User: How does this minibinder sit on its target, a zinc finger domain-containing protein from Streptomyces?

Target, possibly a single domain: MTSRAQLRLPQIEMRCSWCQASPGDPCTNQRGNRARRTDTHTARRDLWVIATTACPDCQAPAGTGCSAANGLPLTGVHPQREKSAADEHARAVEESSRNVQGRAERPR

Starting design: NNRRVRRLIQQAHNFMRRNYGNPARIYLGLLRIFFHAAATASLAIQIDIYEEALEALRRARRDADDDSEEGRRLIRRIRRQIRRLRRRLRRQQQ

Folding the sequences together gives this model.
Amino acid sequence: MTSRAQLRLPQIEMRCSWCQASPGDPCTNQRGNRARRTDTHTARRDLWVIATTACPDCQAPAGTGCSAANGLPLTGVHPQREKSAADEHARAVEESSRNVQGRAERPR
Amino acid sequence: NNRRVRRLIQQAHNFMRRNYGNPARIYLGLLRIFFHAAATASLAIQIDIYEEALEALRRARRDADDDSEEGRRLIRRIRRQIRRLRRRLRRQQQ
């Protein structure tokens, strides 16, 4: 089951390597006493993007980080990879809505 | 070279993960690793390494909510180094 926070911020499924938030929990500030409810640390987002899709720019496969043309590893991801992951998520959310609708109509 | 530089940059990313919650240590360690990586690279590669260091520091500052003067000074220092390297590269190519 996907929570509303996961529908908006799918990277919440990943453990955050920056603040150590567990899967499903929001990122926190450095002290741990304030939740980030509208975004996450960039490291958490980047990990999710990398896990979700291959990069159309540098052809890194899913699970492998982006590299520049000269082979230098990027700190983040190419913008086109970020867009591709976002588009993939949007399609998965729409397919999940159709599947939930179909399941709700089937008798048990 | 390119392989050695890749390993050093991966080391910098691993260092960041190990030392989260300690921004001062992250900034000093990243600089040290990136400067080490640049020391034997060509001018064009050195510029690329410093550009990557700059991006890593911007992301670390954002994630740490760091608005310190120390962080700003570090960013300015790296930008100055990039400008010096670019001037040297232009002279080489003339």
């Amino acid at each position: 089951m996907t929570s509303r926070a996961q529908l908006r911020l799918p990277q919440i499924e990943m453990r955050c390597s920056w603040c150590q938030a567990s899967p499903g929990d929001p990122c926190t500030n450095q002290r741990g006493n304030r939740a980030r409810r509208t975004d996450t640390h960039t490291a958490r987002r980047d990990l999710w993007v990398i896990a979700t899709t291959a990069c159309p720019d540098c052809q890194a496969p899913a699970g492998t980080g982006c590299s520049a043309a000269n082979g230098l590893p990027l700190t983040g991801v190419h913008p086109q990879r970020e867009k591709s992951a976002a588009d993939e998520h949007a399609r998965a959310v729409e397919e999940s809505s159709r599947n939930v609708q179909g399941r709700a109509e089937r008798p048990r | 070279n390119n392989r050695r530089v890749r390993r050093l940059i991966q080391q910098a990313h691993n260092f960041m993960r190990r030392n989260y919650g300690n921004p001062a240590r992250i900034y000093l360690g990243l600089l040290r690793i990136f400067f080490h990586a640049a020391a034997t690279a060509s001018l064009a590669i050195q510029i690329d390494i410093y550009e990557e260091a700059l991006e890593a520091l911007r992301r670390a500052r954002r994630d740490a909510d760091d608005d310190s003067e120390e962080g700003r000074r570090l960013i300015r220092r790296i930008r100055r180094q990039i400008r010096r390297l670019r001037r040297r590269l232009r002279r080489q190519q003339q």

Model: Binder helices 1 and 3 make most of the contacts, covering the target's loops around Trp18 and from Asn70 to Thr75. Helix 3 also reaches target His41, Thr42 and Asp46. All structures and binding outcomes here are computed, not measured. The starting design is the first baseline.

User: In helix 3, Glu52 hydrogen-bonds to target Thr75 and touches Leu74, while Ala60 rests against target Trp18. What do Glu52Val and Ala60Leu do?

Model: They bring a large predicted loss, and the candidate cannot be placed reliably. Valine lacks glutamate's hydrogen-bonding group and leucine may crowd the tryptophan, so either could be responsible.

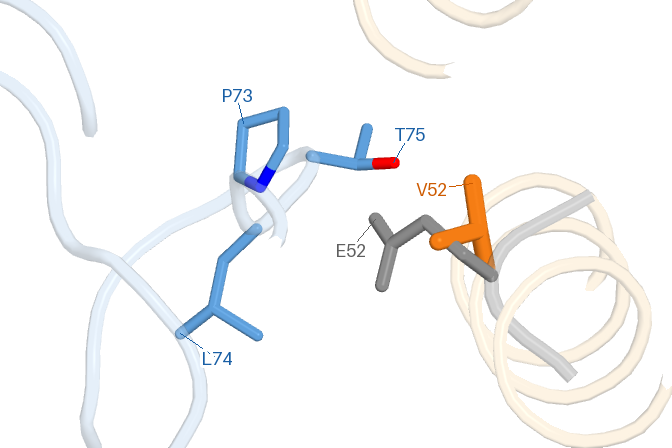
Glu52Val near target Pro73, Leu74 and Thr75, with the old side chain gray, the new one orange and the target blue. Here and below, any dashes link polar atoms that lie close in one sampled model; a bond that most other predictions lack is treated as absent in the text.

User: What about Asp48Lys and Ala56Lys in the same helix? Asp48 hydrogen-bonds to target Asn70, and Ala56 grazes target Thr75.

Model: Predicted affinity decreases sharply. No dependable pose emerges, but two long, positive side chains may fit poorly where short ones face this loop.

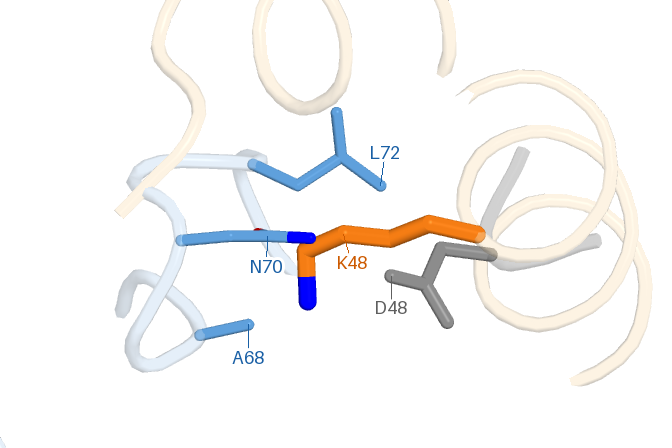
Asp48Lys overlaid on the baseline pose, near target Asn70 and Leu72.

User: Asp63 in helix 3 lies against target Trp18 and hydrogen-bonds to His41 and Thr42. Ile78 in helix 4 has no regular contact. How do Asp63Asn and Ile78Leu fare?

Model: The candidate is inferior by the score, and its placement is uncertain. Asparagine swaps an acceptor oxygen for a donor group, which may upset the bonds to target Thr42, though that change is not isolated.

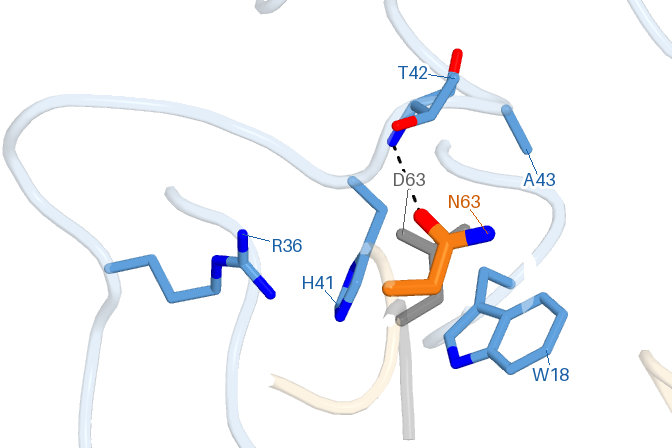
Asp63Asn beside target Trp18, His41 and Thr42.

User: And Asp63Glu with Tyr20Phe? Tyr20, in helix 1, touches target Trp18 and Cys19.

Model: This is expected to be a much weaker binder, with no clear pose. Glutamate keeps the charge but reaches farther, so length may matter. The lost tyrosine hydroxyl could also contribute.

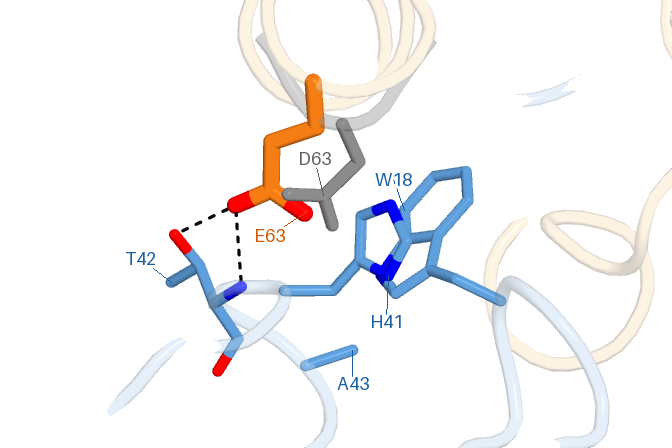
Asp63Glu with target Trp18, His41, Thr42 and Ala43.

User: Neither Phe34 nor Phe35 in helix 2 contacts the target consistently. What happens with Phe34Tyr and Phe35Arg?

Model: The modelled interaction gets stronger, and both changes enter the baseline. Tyr34 brushes target Thr75, while Arg35 finds no regular partner. Binder His13 gains contact with target Pro73, and binder Val5 leaves target Leu72. The new hydroxyl may suit the polar threonine, but these contacts explain little.

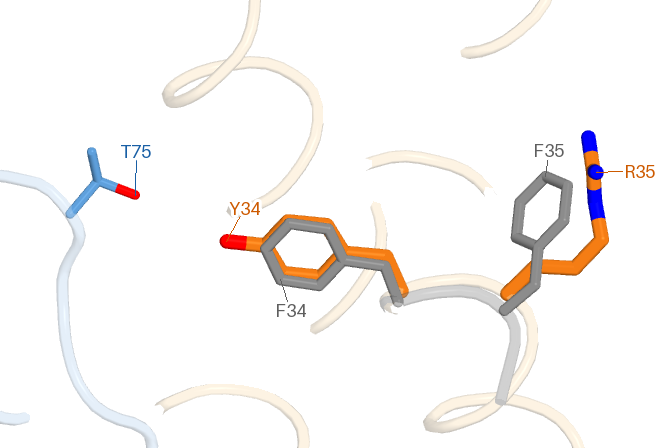
Phe34Tyr and Phe35Arg with target Thr75.

User: Glu52 still bonds to target Thr75, and Arg59 in helix 3 touches that residue and forms a salt bridge with target Asp46. What of Glu52Asp with Arg59Lys?

Model: Predicted affinity decreases. The hydrogen bonds and salt bridge survive, and Lys59 meets target Thr42, but neither residue nestles against target Thr75 now. The shorter side chains probably cover it less well.

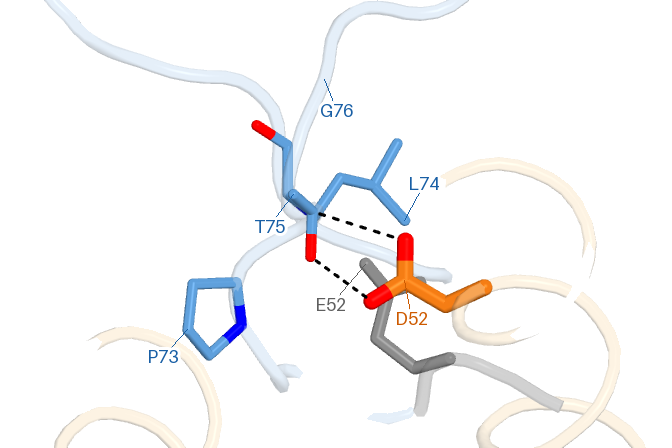
Glu52Asp beside target Pro73 through Gly76.

User: Suppose Asp63Asn comes with Ile26Ala and Ile45Leu? Ile26 in helix 2 leans on target Trp18, and Ile45 in helix 3 just reaches target Asn70.

Model: That candidate is far inferior by the score and has no settled pose. Disturbing Asp63's bonds while trimming a contact with the tryptophan may compound the damage.

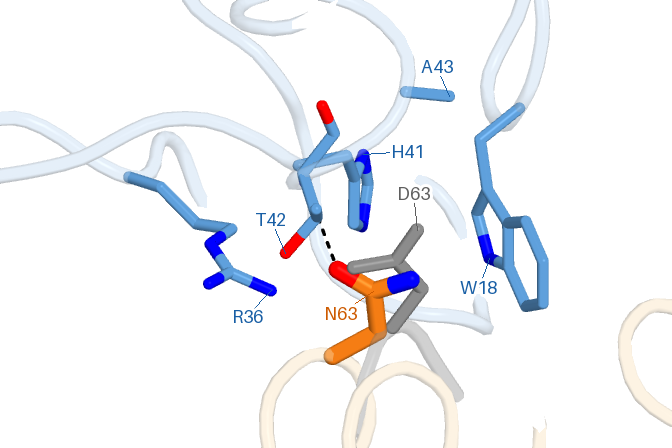
Asp63Asn among target Trp18, Arg36, His41 and Thr42.

User: What if those isoleucines change through Ile26Asn and Ile45Met, along with Ala64Gly? Ala64 ends helix 3 and skims target Trp18.

Model: The predicted gain is large, making this the baseline. Met45 lies against target Asn70, while Asn26 and Gly64 touch the target only lightly. Binder Arg17 gains backbone hydrogen bonds to target Ser17 and Trp18, although binder Tyr20 and Gly21 lose contacts. Methionine's reach and a resettling around the tryptophan may both help, but no single change can be credited.

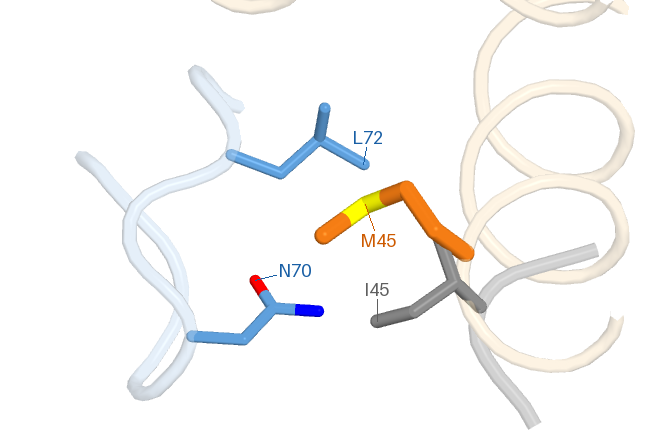
Ile45Met near target Asn70 and Leu72.

User: Past Asp63 and Gly64, the binder's loop residue Asp65 bonds to the backbone of target Gln30 and pairs with target Arg36. How about Asp63Thr, Gly64Tyr and Asp65Gln?

Model: The modelled interaction gets much weaker, leaving no trustworthy pose. Removing both carboxylates and inserting a bulky ring plausibly disrupts this polar patch.

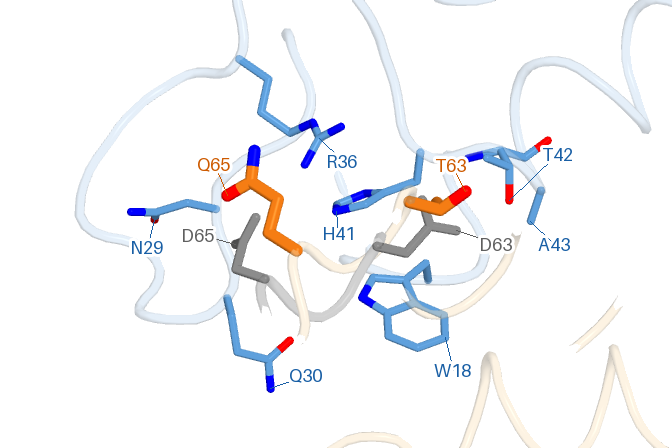
Asp63Thr and Asp65Gln overlaid on the baseline pose, near target Gln30, Arg36 and Thr42.

User: And Asn1Ser, Met45Leu and Asp63Tyr? Asn1 has no regular partner, Met45 meets target Asn70, and Asp63 holds target Thr42.

Model: Predicted affinity falls steeply. The new contacts are unresolved, but tyrosine is probably too large for the aspartate's niche.

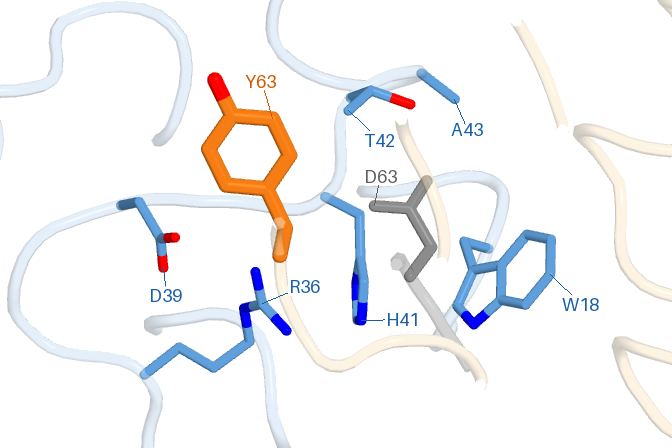
Asp63Tyr overlaid on the baseline pose, near target Trp18, His41 and Thr42.

User: Glu55 in helix 3 rests on target Thr75. What does Glu55Asp do with Asp63Gly?

Model: A much weaker binder is expected, with no reliable placement. Glycine adds no bulk, so the likelier problem is losing Asp63's side-chain bonds, perhaps alongside the shorter reach of Asp55.

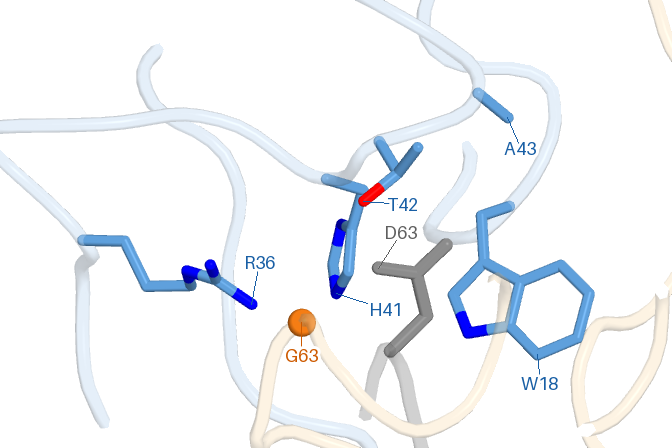
Asp63Gly beside target Trp18, His41 and Thr42.

User: Ala12 in helix 1 makes no lasting contact, and Met45 adjoins target Asn70. What follows from Ala12Val and Met45Thr?

Model: The candidate is superior by the score and becomes the baseline. Thr45 hydrogen-bonds to target Asn70, while Val12 stays off the interface. The pose shifts: binder Tyr20, Pro23 and Ala24 gather around target Trp18, as binder Arg6 and Ile9 lose contacts near target Leu72. Both the new bond and the better-covered ring may contribute.

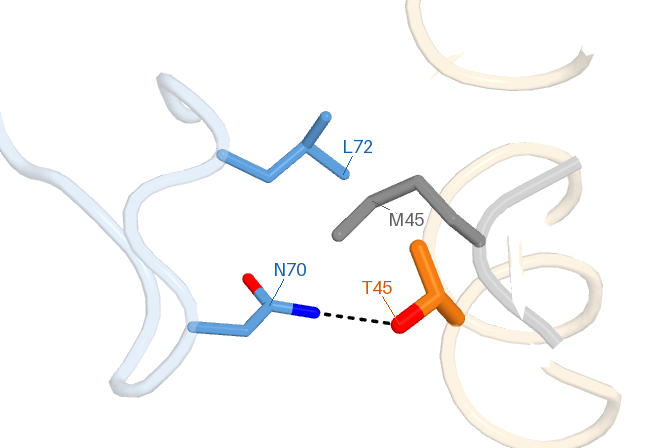
Met45Thr with target Asn70 and Leu72.

User: Loop residue Pro23 now meets target Trp18, Asn26 grazes target Ser17, and Arg62 in helix 3 touches target Thr42. What about Pro23Val, Asn26Gln and Arg62Asp?

Model: They give a predicted loss. Val23 keeps the tryptophan contact and Gln26 bonds to the serine, but Asp62 leaves the threonine and only brushes target Arg36. Losing that contact, or proline's rigidity, may outweigh the added bond.

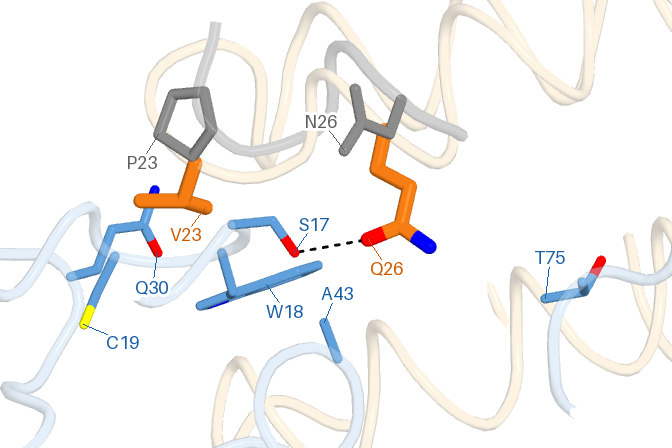
Pro23Val and Asn26Gln near target Ser17 and Trp18.

User: How do Glu52Gln and Gly64Ala compare? Glu52 engages target Leu74 and Thr75, and Gly64 skims target Trp18 and Gln30.

Model: Predicted affinity is essentially unchanged, so the baseline stays. Gln52 keeps the same contacts, suggesting that hydrogen bonding and length matter more there than charge. Ala64 settles against target Trp18, while binder Asp63 loses its backbone bond to that residue.

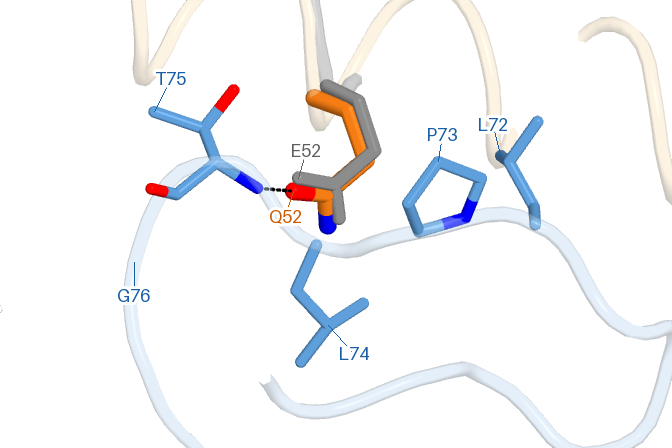
Glu52Gln beside target Leu72 through Gly76.

User: And Ala24Trp with Asp65Gln? Both sit in loops, Ala24 against target Trp18 and Asp65 engaging target Gln30 and Arg36.

Model: The modelled interaction weakens greatly. Neither new residue maintains a target contact, and binder Asp63 loses bonds to target Trp18, His41 and Ala43. The salt bridge may brace this region, and tryptophan may not fit alanine's space.

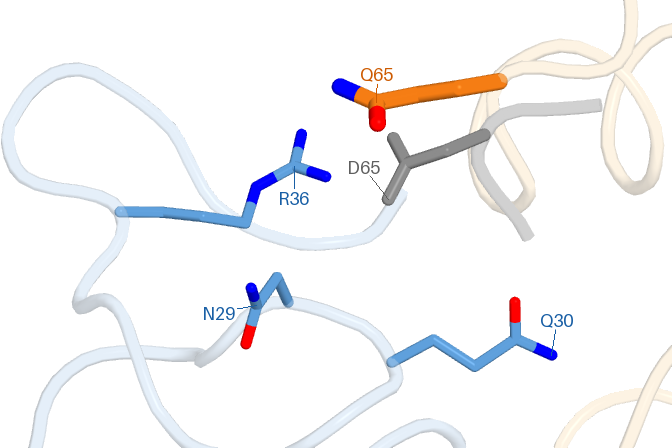
Asp65Gln with target Asn29, Gln30 and Arg36.

User: Leu30 in helix 2 covers target Pro73 and Thr75, while Arg59 and Asp65 pair with target Asp46 and Arg36. What do Leu30Thr, Arg59Leu and Asp65Thr do?

Model: This candidate is expected to be a weaker binder. Leu59 touches target Thr42, but both salt bridges vanish, Thr30 makes only glancing contact, and binder Thr45 loses its bond to target Asn70. Lost charge pairing and looser packing probably share the blame.

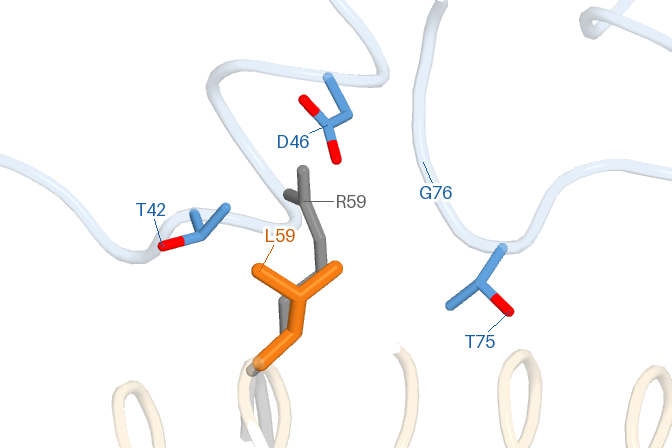
Arg59Leu near target Thr42, Asp46 and Thr75.

User: Which design comes out best overall?

Model: It carries Ala12Val, Ile26Asn, Phe34Tyr, Phe35Arg, Ile45Thr and Ala64Gly. Its interface is confidently modelled, and it is expected to be a much stronger binder than the start.

Final design: NNRRVRRLIQQVHNFMRRNYGNPARNYLGLLRIYRHAAATASLATQIDIYEEALEALRRARRDGDDDSEEGRRLIRRIRRQIRRLRRRLRRQQQ

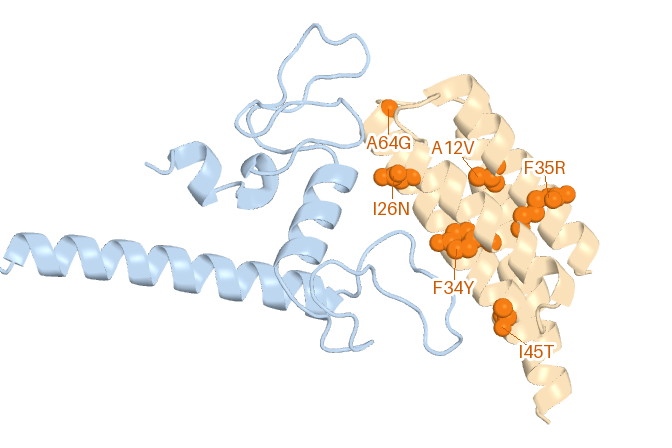
The final complex, with the target pale blue, the binder pale orange and side chains that differ from the start as orange spheres.

User: What does this target want from a binder?

Model: The predictions favor aspartate at binder position 63, bonded to target His41, Thr42 and Ala43. Every candidate replacing it fares worse, though always with other changes present. They also favor keeping the salt bridges from binder Arg59 and Asp65 to target Asp46 and Arg36.

Around target Trp18, the favored surface combines binder Tyr20 with compact Pro23, Ala24 and Ala60. Along the target's Asn70 to Thr75 loop, binder Leu30 and Ile49 supply nonpolar contact, while Tyr34, Thr45, Asp48 and glutamate or glutamine at 52 supply hydrogen bonds.

The combined changes argue against bulky residues at binder positions 24 and 60, lysines at 48 and 56, shorter side chains at 52 and 59, and removing the charge at 65.